# Designing a minibinder for a partly hydrophobic face of an Asp23/Gls24 protein

A helical surface that mixes aliphatic side chains and methionine with charged residues poses a double problem: a binder has to cover the nonpolar groups while leaving nearby charges and backbone polar groups with partners or access to water. Such a site was presented by the target, an Asp23/Gls24 family envelope stress response protein from Chloroflexota. All structures and binding effects described here were computed rather than measured.

Target sequence: MTDPIRPPGKTTIAPEVLVTIVRLTVLSVPGVSRLATNPTEVERFFNKNTSEGIKVSVEGNVAYADVYVVLKPDLNVREVGHSIQAQVTRAISEMVGMEVGRVNVHVEDIDYVAQAEA

Starting minibinder, 83 residues: SMLTEVLAAMGRAVAMPPSMAEAKRAAFKEVKRKIKEFEKFIEENEGEFSEEELRRNKAQVSELKDLWEALAKRFGQADLINQ

Backbone model:
């Protein structure tokens, strides 16, 4: 084990808090209908860094997130995806003080039943 | 949206420097107030939501409360939790 140059803070944030920040942020983005049901109940039971439609990993002081979403219809998918990436990055950085390495947005479906006027 | 407003207020409260202790405390109180406003809005407008929308909104308020408490503890505002 080498002697790493550690950032000034500690990386002792509870994984559930980080997941909660990501989930609420994604759901706040206009155009997001809901999170997709990508992880199984079994996978979530054994992995606390995973919730419905959210996977988070932490390496040192750097956070990585994969979010799986269902969008509202008649939207520019690329623009909504970039908005999700930007807002999640900002939320993690501001609320937790971690660097953000990558936020991947996976659009799983379009929800034609839950249409909303844009 | 009310969710967006609460998250923005939460970010401002957390970002406030420790040297501004009274303002930081006031910012955490303001977040708590906004969460209560969101909760009250849901209760006052239950009839206008579908069953799924209502469940989603109530879950969001619950998660916001949990997040606010976690951040309050982290940033020295734990005494506000039971007020």
């Amino acid at each position: 084990m080498t002697d790493p140059i550690r950032p000034p803070g500690k990386t002792t944030i509870a994984p559930e808090v980080l997941v909660t920040i990501v989930r609420l942020t994604v759901l706040s983005v206009p155009g997001v209908s809901r999170l997709a049901t990508n992880p199984t109940e079994v996978e979530r039971f054994f992995n606390k860094n995973t919730s419905e439609g959210i996977k988070v990993s932490v390496e040192g002081n750097v956070a990585y997130a994969d979010v799986y979403v269902v969008l509202k219809p008649d939207l520019n998918v690329r623009e909504v995806g970039h908005s999700i990436q930007a807002q999640v990055t900002r939320a993690i950085s501001e609320m937790v003080g971690m660097e953000v390495g990558r936020v991947n947005v996976h659009v799983e479906d379009i929800d034609y039943v839950a249409q909303a006027e844009a | 949206s009310m969710l967006t407003e609460v998250l923005a207020a939460m970010g401002r409260a957390v970002a406030m420097p420790p040297s501004m202790a009274e303002a930081k405390r006031a910012a955490f109180k303001e977040v708590k107030r906004k969460i209560k406003e969101f909760e009250k809005f849901i209760e006052e407008n239950e009839g206008e939501f579908s069953e799924e929308e209502l469940r989603r909104n109530k879950a969001q308020v619950s998660e916001l409360k949990d997040l606010w408490e976690a951040l309050a503890k982290r940033f020295g505002q734990a005494d506000l939790i039971n007020q």

In the starting model, binder helix 1 placed L3 and L7 against target L24, with T4 hydrogen-bonded to target S28. From helix 3, E63 paired with target R23, while L64, L67 and A70 met target L24, I21 and V17, respectively. Each candidate was made from, and compared with, the incumbent, meaning the best design up to that point. All replacements were in the binder.

## L67K

L67K, in helix 3, was predicted to be strongly deleterious. The leucine had rested against target I21, and with lysine the binder could not be placed reliably. The likely cause was the cost of bringing a charge onto a nonpolar patch.

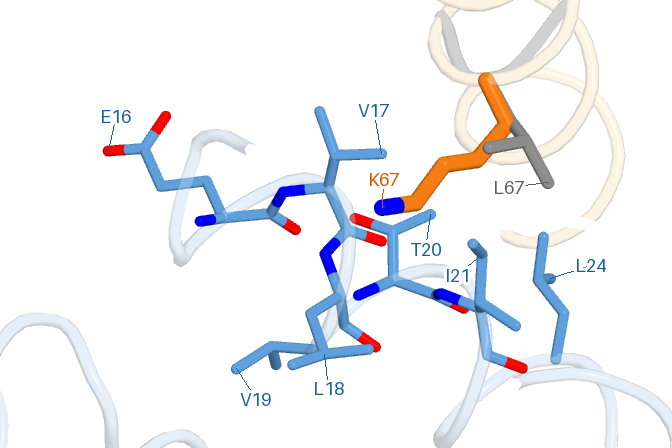
L67K laid onto the earlier design's pose near target V17, T20, I21 and L24, with the old side chain gray, the new one orange and target residues blue. Throughout, dashed lines are the polar contacts of just the one model drawn; the description keeps to bonds found in a majority of the models.

## M10F

With M10F in helix 1, the modelled interaction got weaker. Methionine had only grazed target M95, whereas phenylalanine pressed against it. The added contact did not explain the loss, though the rigid ring may have been harder to accommodate.

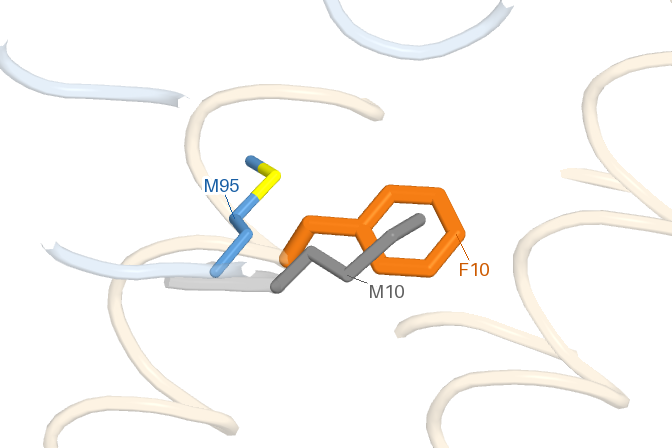
M10F beside target M95.

## L64P

The L64P candidate was expected to be a much weaker binder. Leucine had covered target L24 from helix 3, and no dependable bound arrangement emerged with proline. Lacking a backbone amide hydrogen, proline probably disturbed the helix as well as removing nonpolar surface.

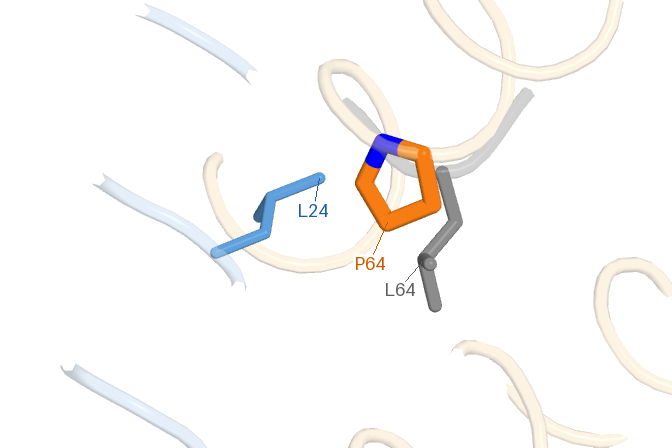
L64P beside target L24.

## L64Y

L64Y was computed to be unfavorable. Tyrosine kept the contact with target L24, and binder L67 now reached that residue too, but binder L3 lost its hold on target L27 and S28. This suggested that the larger ring fitted at the expense of packing by helix 1.

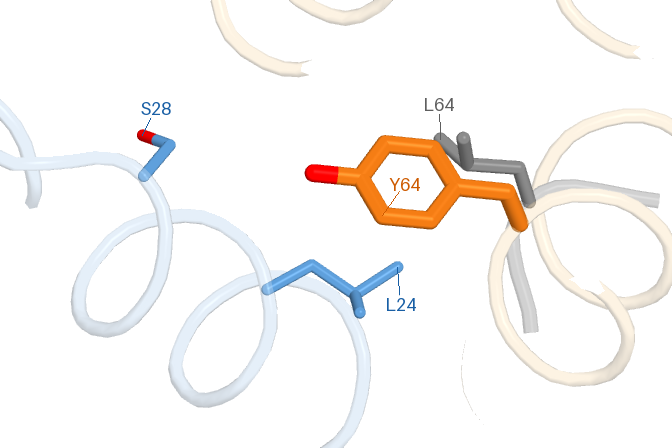
L64Y with target L24 and S28.

## T4I

The candidate carrying T4I in helix 1 was predicted to bind more weakly. Threonine's hydrogen bond to the backbone of target S28 gave way to a glancing contact. Packing was also lost between binder L3 and target L27, and between binder E63 and target R23, so the extra bulk may have unsettled the wider interface.

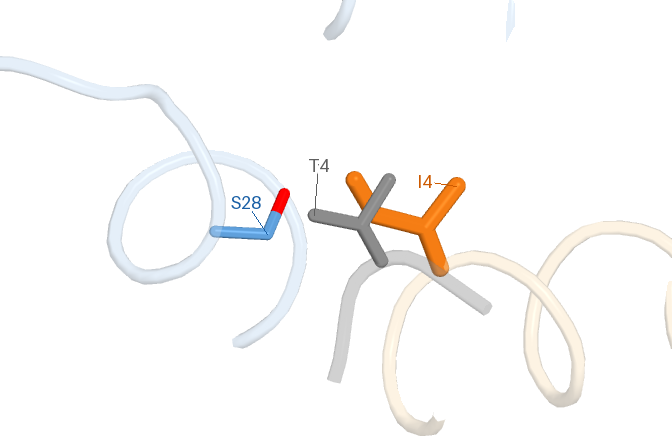
T4I beside target S28.

## L3I

L3I made the modelled interaction much weaker. In helix 1, leucine had spanned target L24, L27 and S28, but isoleucine only skimmed L24, and binder E63 lost its packing against target R23. Since these side chains are isomers, shape was the probable cause: branching nearer the backbone seemed to spoil the fit.

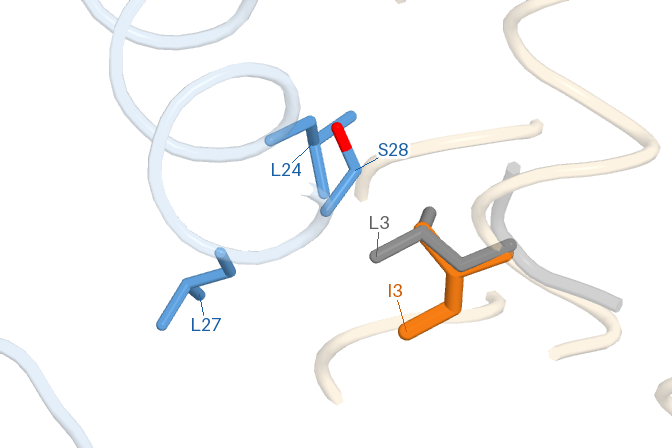
L3I with target L24, L27 and S28.

## V14M

V14M, farther along helix 1, was predicted to be deleterious. Valine had lain at the fringe of target E94 and M95, and the longer methionine made fuller contact with M95. These contacts alone did not account for the decline.

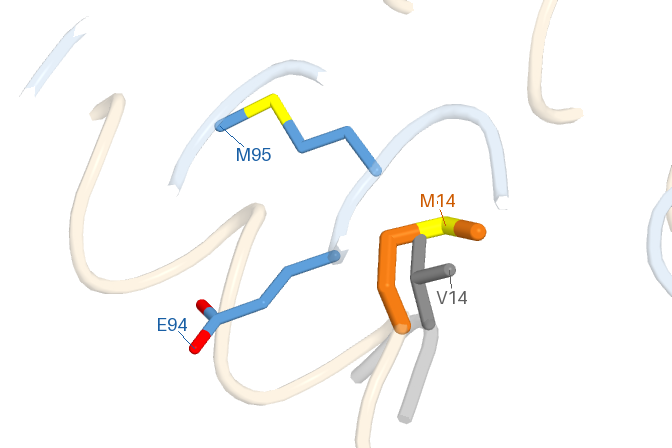
V14M with target E94 and M95.

## V14R

With V14R, the design was expected to be a weaker binder. Arginine lay against target M95, which valine had only brushed, and the binder shifted on the target. A long side chain here may have required a less suitable overall placement.

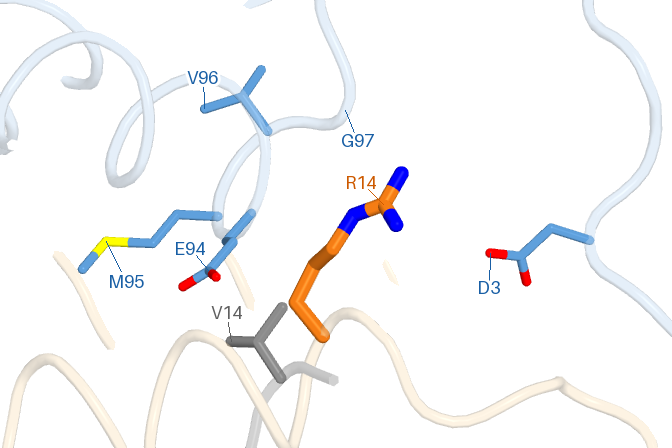
V14R among target D3, E94, M95, V96 and G97.

## T4A

The T4A candidate was predicted to bind more tightly and became the incumbent. Alanine gave up the hydrogen bond to the backbone of target S28 and retained only marginal contact, so that bond appeared dispensable. Given the isoleucine result, alanine's small size and preference for helices offered a plausible explanation.

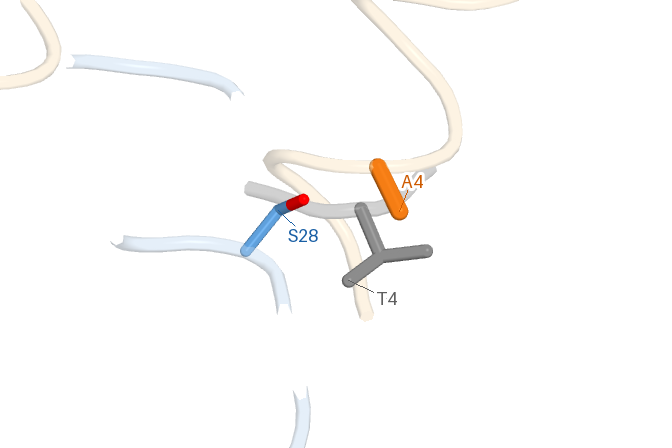
T4A beside target S28.

## V14K

V14K was computed to be highly unfavorable. Where valine had made scant contact, lysine leaned on target E94 and M95 and hydrogen-bonded to the E94 backbone. These gains left the outcome unexplained, although methionine, arginine and lysine together suggested that this position disfavored long, flexible side chains.

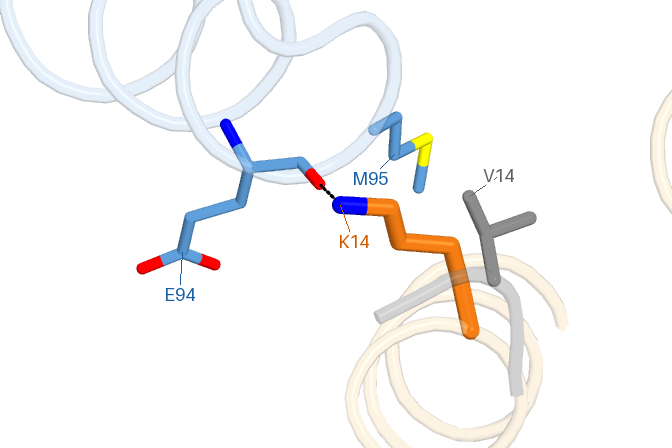
V14K with target E94 and M95.

## F75Y

F75Y, in helix 3, was predicted to be beneficial and was carried forward with T4A. Phenylalanine had made no persistent target contact, whereas tyrosine hydrogen-bonded to the backbone of target M95. The added hydroxyl probably supplied a polar partner while preserving the ring's fit in the binder.

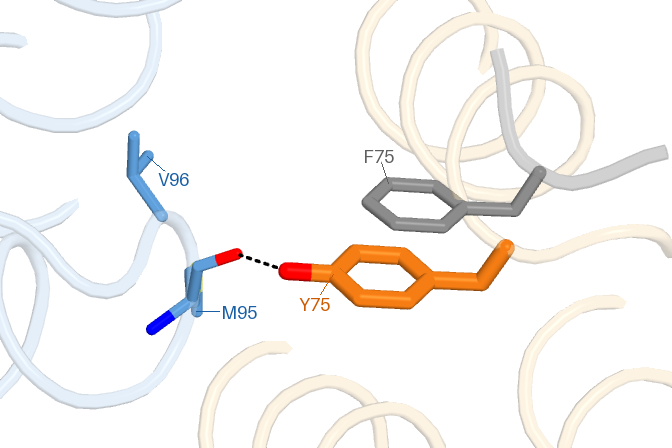
F75Y with target M95 and V96.

## A4Y

The modelled interaction became far weaker with A4Y. Alanine's light contact with target S28 was exchanged for an equally tenuous one with target R90, and binder L7 gained contact with target M95. As with isoleucine, bulk at position 4 seemed to interfere with the seating of helix 1.

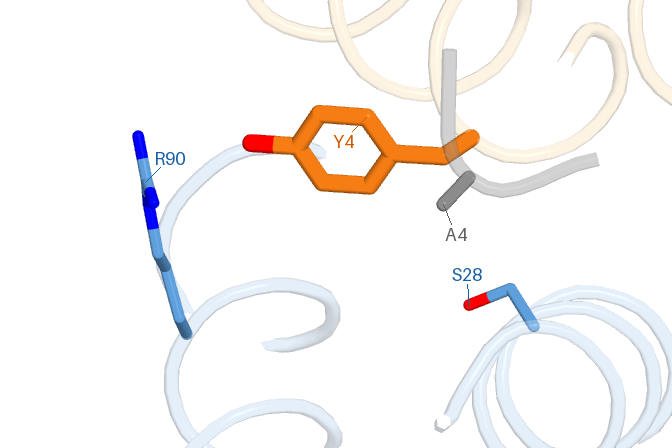
A4Y with target S28 and R90.

## R74L

R74L, in helix 3, was predicted to be neutral and was not kept. Arginine had contacted target P8 and V96 and hydrogen-bonded to the V96 backbone, while leucine merely grazed target M95. The lost contacts may have been worth little once the cost of ordering and desolvating arginine was paid.

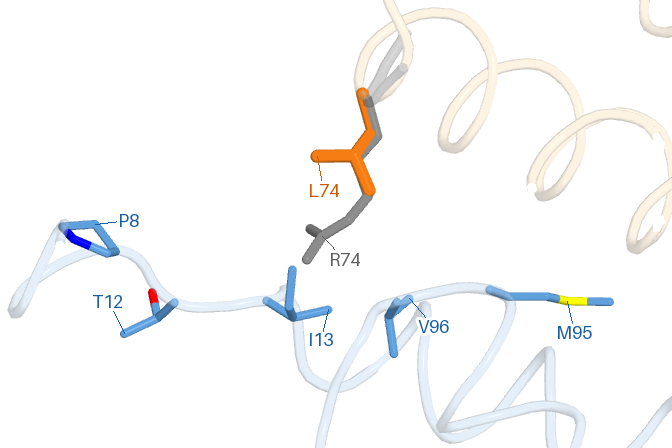
R74L among target P8, T12, I13, M95 and V96.

## E63D

With E63D in helix 3, the design was expected to be a stronger binder, and the replacement joined T4A+F75Y in the incumbent. Aspartate preserved the salt bridge to target R23 and the contact with target L24, but rested against target T20 in place of R23. The shorter side chain may have held the charge pair with less loss of flexibility.

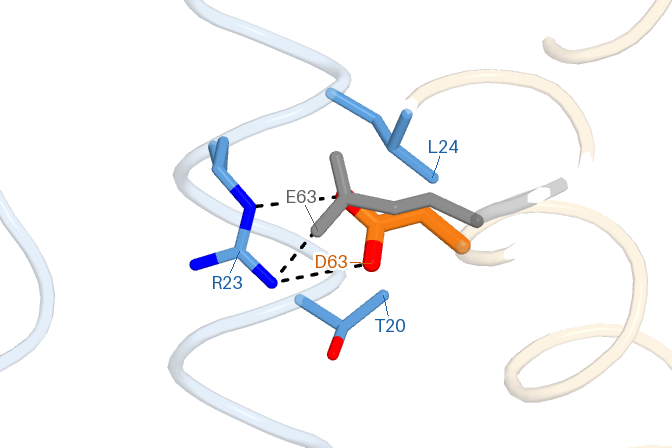
E63D with target T20, R23 and L24.

## L7A

The L7A candidate was predicted to bind far more weakly. Leucine had sat against target L24 from helix 1, whereas alanine made only faint contact with target M95, and the binder moved. Truncation probably removed a nonpolar support that set the binder's position.

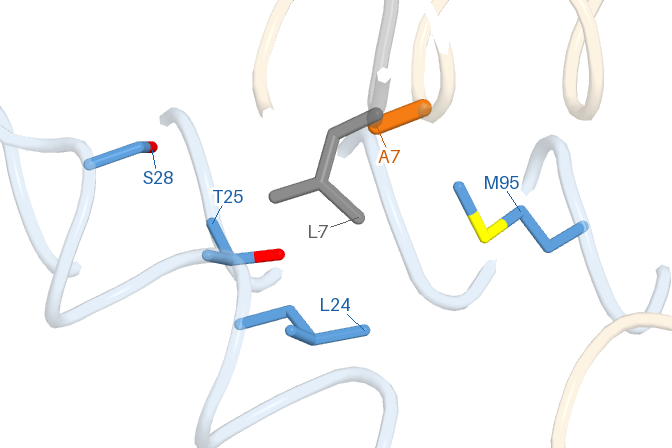
L7A with target L24, T25, S28 and M95.

## G11R

G11R, in helix 1, left the modelled interaction essentially unchanged, and the incumbent stood. Glycine had scarcely reached target M95, while arginine lay along it and formed a salt bridge with target E94. Competition from water may have limited the value of that pairing.

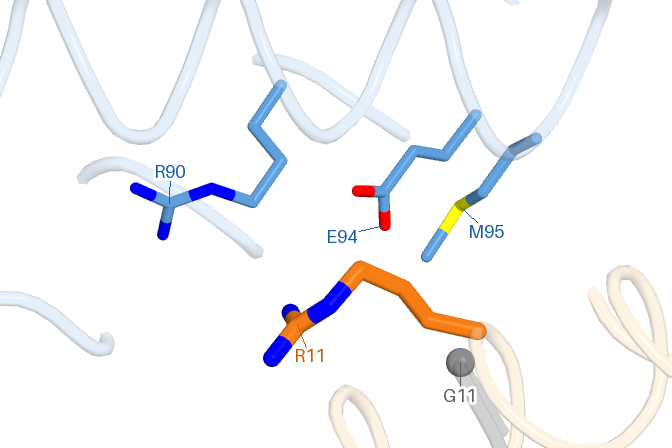
G11R with target R90, E94 and M95.

## K73E

K73E, in helix 3, was predicted to be neutral and was not adopted. Neither lysine nor glutamate engaged the target consistently, which probably explained why reversing the charge mattered so little.

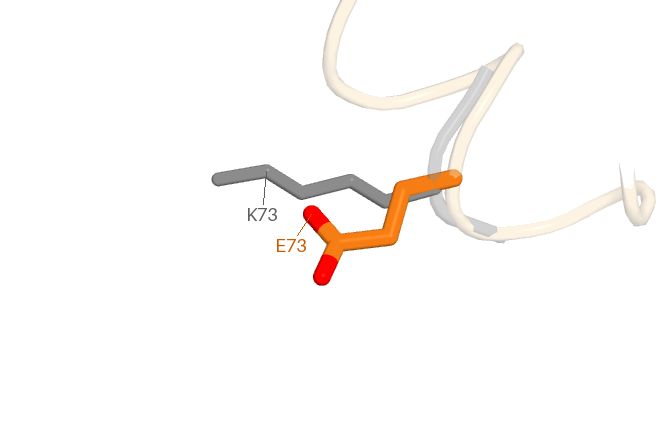
K73E, with no target residue close enough to be drawn.

## The final design: T4A+E63D+F75Y

The best design overall carried T4A+E63D+F75Y. It was predicted to bind much more tightly than the starting minibinder, and its interface was modelled with confidence.

Final sequence: SMLAEVLAAMGRAVAMPPSMAEAKRAAFKEVKRKIKEFEKFIEENEGEFSEEELRRNKAQVSDLKDLWEALAKRYGQADLINQ

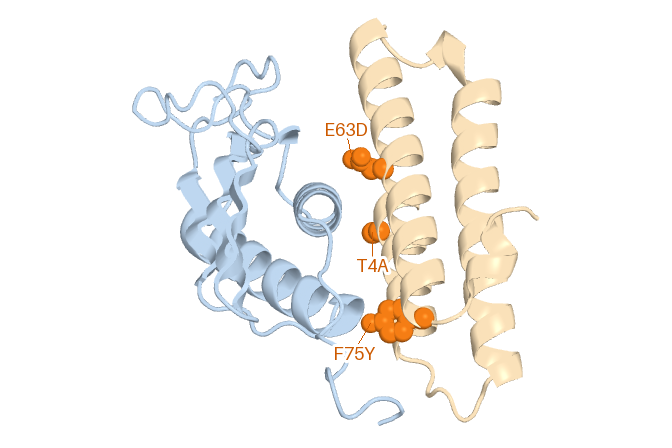
The whole final complex, with the target pale blue, the binder pale orange and the side chains changed by T4A+E63D+F75Y as orange spheres.

The predictions favored a core of binder leucines: L3, L7 and L64 around target L24, and L67 against target I21. Every replacement tried there was computed to be unfavorable, even the isomeric L3I. Binder A70 on target V17 and binder L71 on target M95 extended the nonpolar surface, although neither was varied.

Around that core, the models preferred a small alanine at binder position 4, a short acidic side chain at 63 to pair with target R23, and tyrosine at 75 to reach the backbone of target M95. Binder positions 11, 73 and 74 each tolerated the one replacement tried.

The predictions argued against bulk at binder position 4, truncation at 7, phenylalanine at 10, long side chains in place of valine at 14, proline or tyrosine at 64, and lysine at 67. Extra contact near target E94 and M95 was no assurance of stronger predicted binding. What they favored was an intact leucine core with small adjustments around it.